# Nanobody design against a DUF4258 domain protein

The nanobody covered a largely hydrophobic stretch of β-strands, along with a neighbouring serine-rich loop, on a DUF4258 domain-containing protein from Planctomycetota. All structures, and all judgements of whether a swap strengthened or weakened binding, were computed rather than measured.

Target sequence: MPWYEFVWNDEIVNHLAEHGVTQDEFEDVLTNGDPDMAAQSRSSDRLIQFGETAEGRRLACVYEMIDDITVLPTTAYDID

Starting nanobody: EVQLVESGGGLVQAGGSLRLSCVASGITIGNSAMAWYRQPPGNERDWVATIIEDLIMYADSVKGRFTVSRDNAKNTLYLQMNSLEPEDTATYYCWDWNRLIWGQGTLVTVSS

Predicted complex (target, then binder):
Amino acid sequence: MPWYEFVWNDEIVNHLAEHGVTQDEFEDVLTNGDPDMAAQSRSSDRLIQFGETAEGRRLACVYEMIDDITVLPTTAYDID
Amino acid sequence: EVQLVESGGGLVQAGGSLRLSCVASGITIGNSAMAWYRQPPGNERDWVATIIEDLIMYADSVKGRFTVSRDNAKNTLYLQMNSLEPEDTATYYCWDWNRLIWGQGTLVTVSS
């Protein structure tokens, strides 16, 4: 099971909260999401992982990879 | 009945352009998270582009050549394909993430 390291600060946490998304939900989607349900752009370094939280919420989680294991969350959308 | 219907596919020479349309009926696509996928002959379905609100992302293989747009008045998602290459030959599908529905597909054939 791959382990990600997430870079969280108050600004990112508050931004996700404006979308009604918690840190745990974001991390859950990235850790447990189906890799075939992802979108990636190398030119912007942004990636999207689609997935479902334990409570059945469907999210699109937008992030960047700083290195091979370090995730910088940027935003998320509820797509239910 | 809720459905997505793609159109605009056809035969085109390399370097040419096509615009695909995905018309939604029975629903308003509004600000739905939507995507274009394609299935090359004999291969699996590949991601092409996604649009969520004001975020648009493209697969590296099509970036700079393909443009996604949406016309909510016509309830239609578009894929403008420029500088087409033979490797773009595929059946193109639109997908609605919010409703988990596929269109029927439209075939694009790019000849050299």

At the start, CDR2 lay across target Ile48, Phe50, Val62 and Tyr77, while CDR3 met Met37, Phe50, Arg58 and Ile79. Framework residues touched the target loop from Ala39 to Ser43.

Numbering is sequential along each chain and follows no antibody scheme. Swapped residues always belong to the binder, and the partners they touch belong to the target.

## 1. Tyr58 to Ser and Trp97 to Val

Tyr58 only grazed target Ser41, whereas Trp97 rested against Met37 and Phe50 and hydrogen-bonded through its backbone to Arg58. Predicted binding was far weaker after the swaps, and the starting design remained the current lead. The variant could not be placed reliably, but valine may be too small to cover that hydrophobic patch.

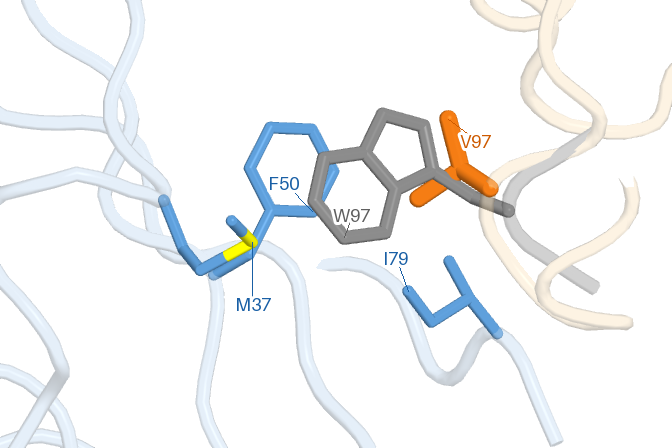
Trp97 to Val, laid onto the earlier pose, with the old side chain gray, the new one orange and target Met37, Phe50 and Ile79 blue. Dashes in these pictures mark polar contacts in a single prediction; the discussion ignores those that don't recur across predictions.

## 2. Ile52 to Leu and Trp97 to Tyr

Ile52 in CDR2 touched target Ile48, Phe50 and Tyr77, and Trp97 in CDR3 covered Met37 and Phe50. The pair brought a large predicted gain and became the current lead.

Leu52 exchanged Phe50 for Ala60, while Tyr97 kept the tryptophan's contacts. Elsewhere, binder Ala33 reached target Phe50, binder Thr50 reached Ala39, and binder Tyr37 hydrogen-bonded to the Asp36 backbone, although contacts with target Val62 and Arg42 were lost. A smaller ring and a differently branched chain may have let the surfaces settle together.

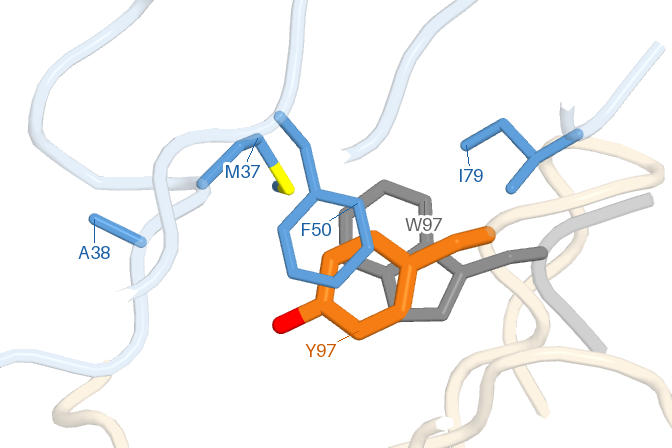
Trp97 to Tyr beside target Met37, Ala38, Phe50 and Ile79.

## 3. Leu52 to Ile and Glu53 to Lys

Leu52 sat among target Ile48, Ala60 and Tyr77, and Glu53 leaned on Tyr77. The modelled interaction got much weaker. Lys53 still met Tyr77, but Ile52 lost Ile48 and Ala60. Branching close to the backbone probably suits this spot poorly, though the charge reversal could also have mattered.

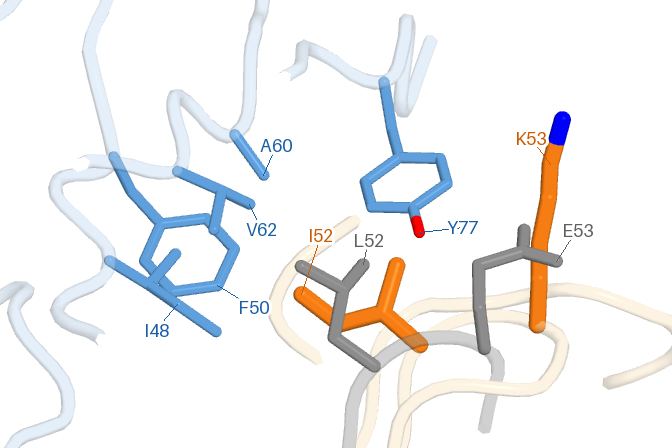
Leu52 to Ile and Glu53 to Lys near target Ile48, Ala60 and Tyr77.

## 4. Leu55 to Ala and Leu100 to Asp

Leu55 in CDR2 contacted target Ile48, and Leu100 in CDR3 lay against Arg58. The result was a large predicted loss, with no dependable binding geometry. Both swaps removed nonpolar surface, and any attraction between aspartate and arginine apparently failed to compensate.

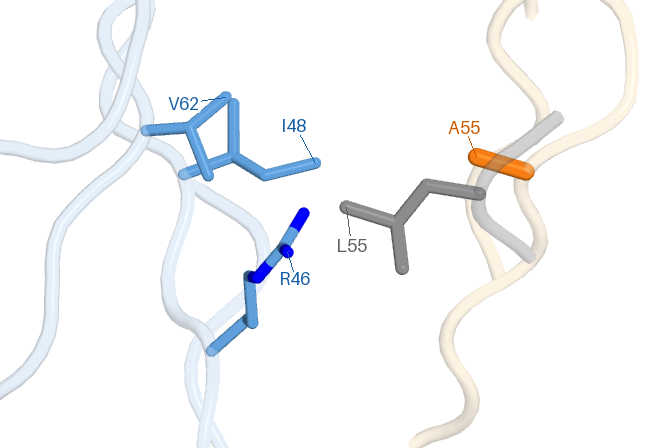
Leu55 to Ala, laid onto the earlier pose, with target Arg46, Ile48 and Val62.

## 5. Glu53 to Phe and Asn98 to Trp

Glu53 touched target Tyr77, while Asn98 in CDR3 hydrogen-bonded to Arg58 and to the Ile79 backbone. This variant was far inferior by the score.

Phe53 stayed on Tyr77. Trp98 spread over target Met37, Gly51, Glu52, Arg58 and Ile79 without the asparagine's hydrogen bonds. The binder shifted, and its Tyr37 lost the bond to Asp36, suggesting that added bulk displaced useful polar contacts.

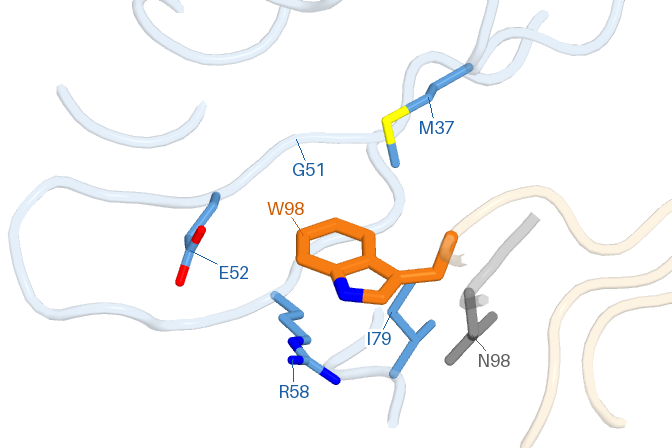
Asn98 to Trp near target Met37, Arg58 and Ile79, with the old binder laid onto the new pose.

## 6. Tyr97 to Gly and Leu100 to Gln

Tyr97 covered target Met37 and Phe50, and both it and Leu100 engaged Arg58. The pair was predicted to be strongly deleterious. Gln100 retained Arg58, but Gly97 merely brushed Arg58 and Ile79. Binder Trp95 now reached Phe50, apparently without making up for the missing ring.

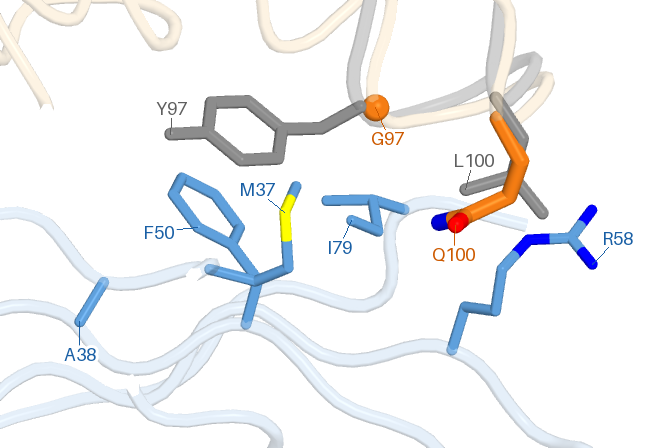
Tyr97 to Gly and Leu100 to Gln with target Met37, Phe50, Arg58 and Ile79.

## 7. Met57 to Leu and Trp95 to Phe

Met57 in CDR2 lay against target Ala39, Arg46, Leu47 and Ile48, and Trp95 in CDR3 touched Met37. Predicted binding was stronger, so both swaps joined Leu52 and Tyr97 in the current lead.

Leu57 kept those partners except Arg46, which binder Leu55 picked up, and Phe95 stayed on Met37. Binder Tyr58 gained a backbone hydrogen bond to Ser41, and binder Asp60 settled against Arg42. More compact hydrophobic side chains may have allowed a closer fit to the target loop.

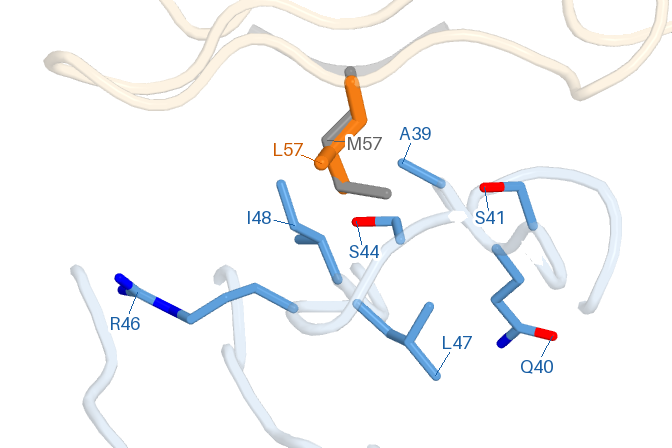
Met57 to Leu among target Ala39, Arg46, Leu47 and Ile48.

## 8. Ala33 to Trp and Leu100 to Tyr

Ala33 in CDR1 met target Phe50, and Leu100 met Arg58. A large predicted loss followed. Trp33 reached Ile48, Phe50, Ala60, Tyr77 and Ile79, but binder Leu52 lost Ile48 and Ala60, and Tyr100 left Arg58 for Met37. The tryptophan seems to have competed for space that leucine already filled.

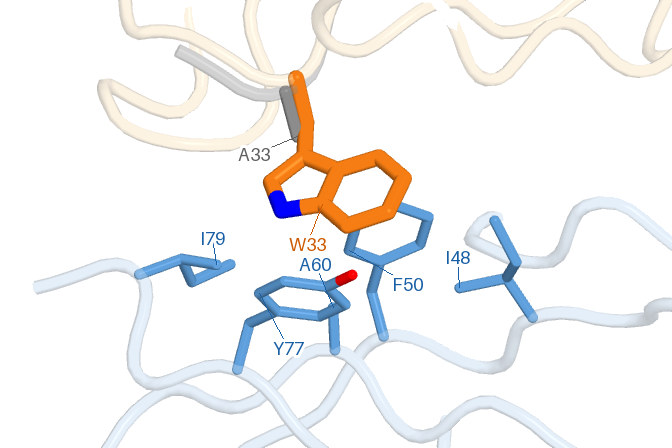
Ala33 to Trp against target Ile48, Phe50, Ala60, Tyr77 and Ile79.

## 9. Leu52 to Tyr and Tyr97 to Met

Leu52 contacted target Ile48, Ala60 and Tyr77, while Tyr97 lay over Met37 and Phe50. The swaps made the modelled interaction far weaker. The binder docked differently, with Tyr52 on Arg46, Val62 and Tyr77, and Met97 on Tyr77 and Ile79. Adding a ring at 52, removing one at 97, or both may have spoiled the original fit.

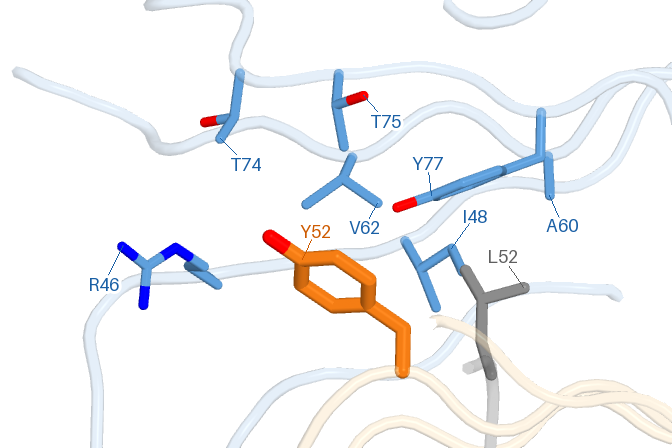
Leu52 to Tyr with target Arg46, Ile48, Ala60, Val62 and Tyr77.

## 10. Leu52 to Val and Ala59 to His

Leu52 reached target Ala60 as well as Ile48 and Tyr77, whereas Ala59 in CDR2 only skimmed Ser41. By the score, the variant was much inferior. Val52 touched Phe50 in place of Ala60, and His59 remained peripheral. Valine's shorter reach is the likelier cause, though it was not tested alone.

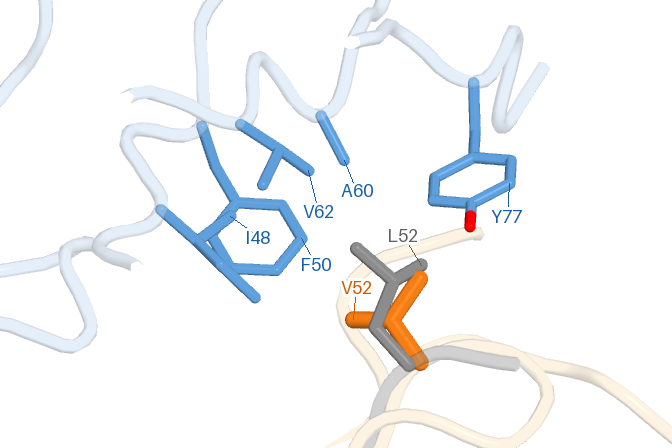
Leu52 to Val near target Ile48, Phe50, Ala60 and Tyr77.

## 11. Leu52 to Val and Leu55 to Gly

Both leucines touched target Ile48, with Leu52 also on Ala60 and Tyr77 and Leu55 on Arg46. Shortening them was predicted to be highly deleterious, and no reliable complex emerged. CDR2 probably lost too much hydrophobic surface, and glycine may also have loosened the loop.

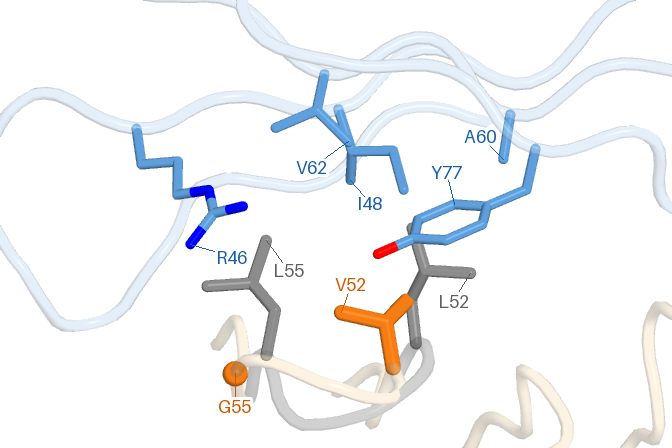
Leu52 to Val and Leu55 to Gly with target Arg46, Ile48, Ala60 and Tyr77.

## 12. Glu53 to Met and Leu57 to Asn

Glu53 rested on target Tyr77, and Leu57 on Ala39, Leu47 and Ile48. Predicted binding became much weaker. Met53 kept Tyr77, while Asn57 hydrogen-bonded to Ser44 and the backbones of Ala39 and Arg46 but left Leu47 and Ile48. Those bonds may not have repaid the cost of removing water from an amide and giving up nonpolar contact.

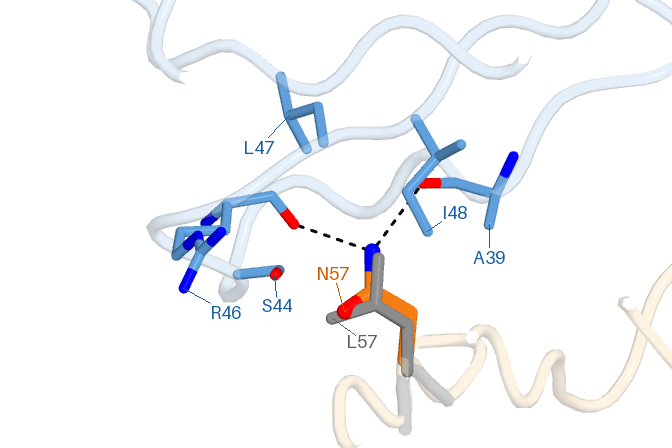
Leu57 to Asn among target Ala39, Ser44, Arg46, Leu47 and Ile48.

## 13. Phe95 to Trp and Tyr97 to Trp

Both CDR3 rings touched target Met37, and Tyr97 also met Phe50 and Arg58. Enlarging them gave a large predicted loss. Trp97 preserved the tyrosine's contacts, but Trp95 found no consistent partner, and binder Tyr37 lost its bond to Asp36. The larger rings may have crowded this edge of the interface.

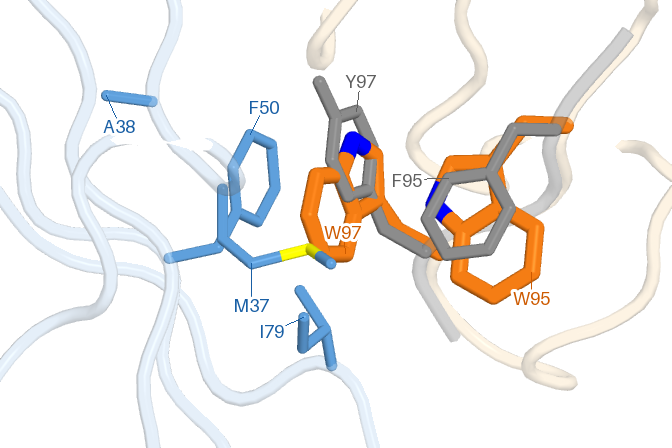
Phe95 to Trp and Tyr97 to Trp beside target Met37, Ala38, Phe50 and Ile79.

## 14. Ala33 to Leu and Asn98 to Glu

Ala33 touched target Phe50, and Asn98 hydrogen-bonded to Arg58 and Ile79. The modelled interaction weakened sharply. The binder adopted another orientation, in which both new residues met Tyr77 and Glu98 hydrogen-bonded to it. Extra bulk at 33 or loss of the asparagine's bonds could have unseated it.

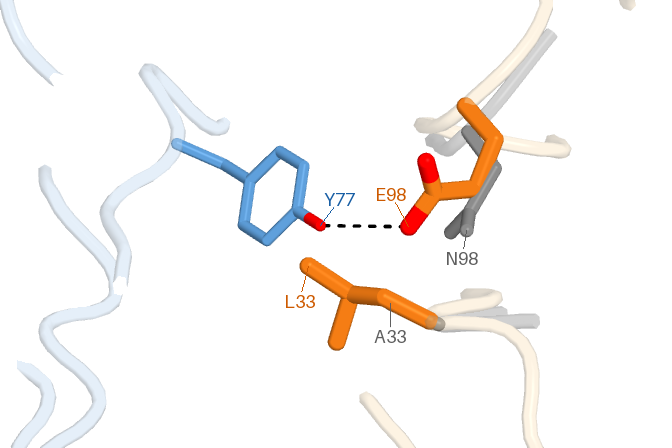
Ala33 to Leu and Asn98 to Glu near target Tyr77, with the old binder laid onto the new pose.

## 15. Leu52 to Ile and Leu100 to Ile

Leu52 nestled among target Ile48, Ala60 and Tyr77, and Leu100 lay beside Arg58. The isoleucine version was far inferior by the score. Ile52 retained only Tyr77, and Ile100 scarcely reached Arg58. Since leucine and isoleucine are isomers of similar hydrophobicity, shape is the likely explanation.

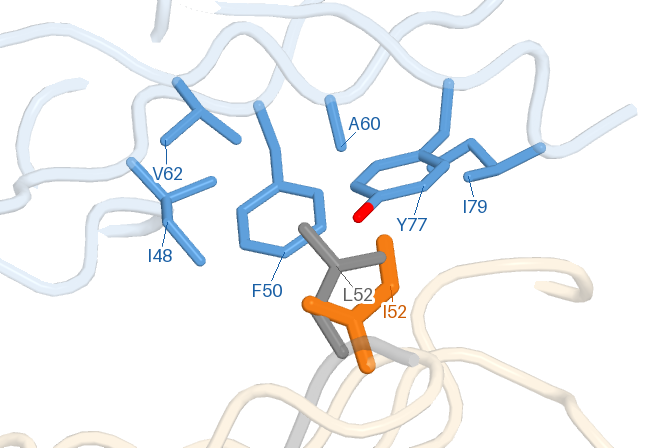
Leu52 to Ile with target Ile48, Phe50, Ala60 and Tyr77.

## 16. Ala59 to Asn and Tyr97 to Ile

Ala59 made glancing contact with target Ser41, while Tyr97 covered Met37 and Phe50. This step was predicted to be strongly deleterious, and the binder's placement was uncertain. No contacts could explain it, but the resemblance to step 1 suggests that β-branched side chains replace the ring at 97 poorly.

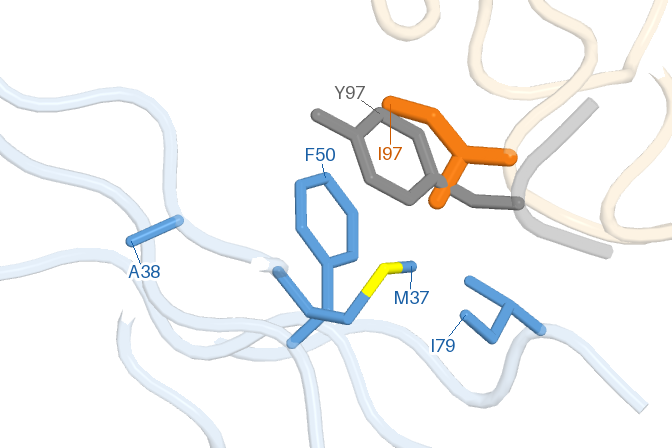
Tyr97 to Ile near target Met37, Ala38, Phe50 and Ile79.

## 17. Leu57 to Met and Tyr97 to Trp

Leu57 touched target Ala39, Leu47 and Ile48, and Tyr97 engaged Met37, Phe50 and Arg58. Restoring the starting residues left predicted binding far weaker.

Met57 traded Leu47 for Arg46, and Trp97 lacked the backbone bond to Arg58. Binder Leu52 lost Ala60, and binder Tyr58 lost its bond to Ser41, so the swaps seem to have disturbed the fit beyond their own sites.

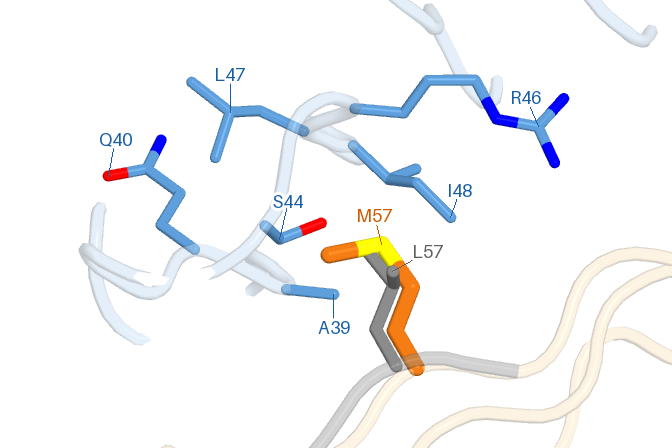
Leu57 to Met among target Ala39, Arg46, Leu47 and Ile48.

## What the target wants from a binder

The best design came from step 7 and carried Ile52 to Leu, Met57 to Leu, Trp95 to Phe and Trp97 to Tyr. It showed a large predicted gain over the start, and its interface was modelled with confidence.

Final nanobody: EVQLVESGGGLVQAGGSLRLSCVASGITIGNSAMAWYRQPPGNERDWVATILEDLILYADSVKGRFTVSRDNAKNTLYLQMNSLEPEDTATYYCFDYNRLIWGQGTLVTVSS

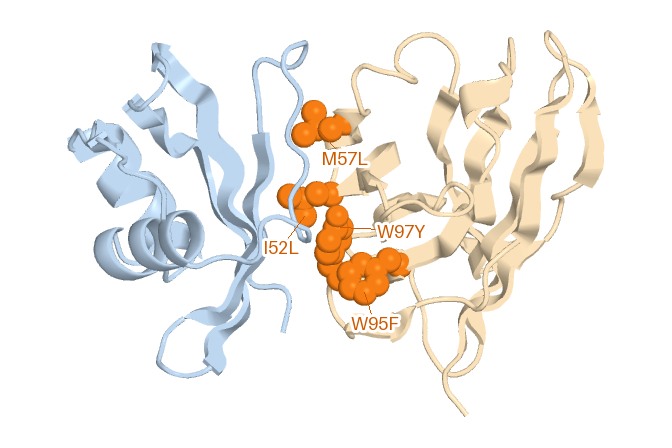
The final complex, with the target pale blue, the binder pale orange and side chains that differ from the start as orange spheres.

Swaps always came in pairs, so preferences at single positions are inferences. In CDR2, the predictions favored leucines around target Ile48: Leu52 extending to Ala60 and Tyr77, Leu55 to Arg46, and Leu57 to Ala39 and Leu47. In CDR3, they favored single aromatic rings, with Phe95 on Met37 and Tyr97 across Met37 and Phe50, followed by Asn98 hydrogen-bonding to Arg58 and Ile79 and Leu100 lying against Arg58.

The favored design also kept a small Ala33 beside target Phe50. Around the rim, binder Trp47 covered Ala39 and Gln40, binder Tyr37 hydrogen-bonded to Asp36, and binder Tyr58, Asp60 and Lys63 bonded to the loop from Ser41 to Ser43.

The predictions disfavored variants with β-branched or aromatic residues at 52, shortened side chains at 55, a polar residue at 57, nonaromatic residues or tryptophan at 97, and added bulk at 33 or 98. Overall, they favored moderately sized side chains that fitted together over larger ones that touched more of the target at their neighbours' expense.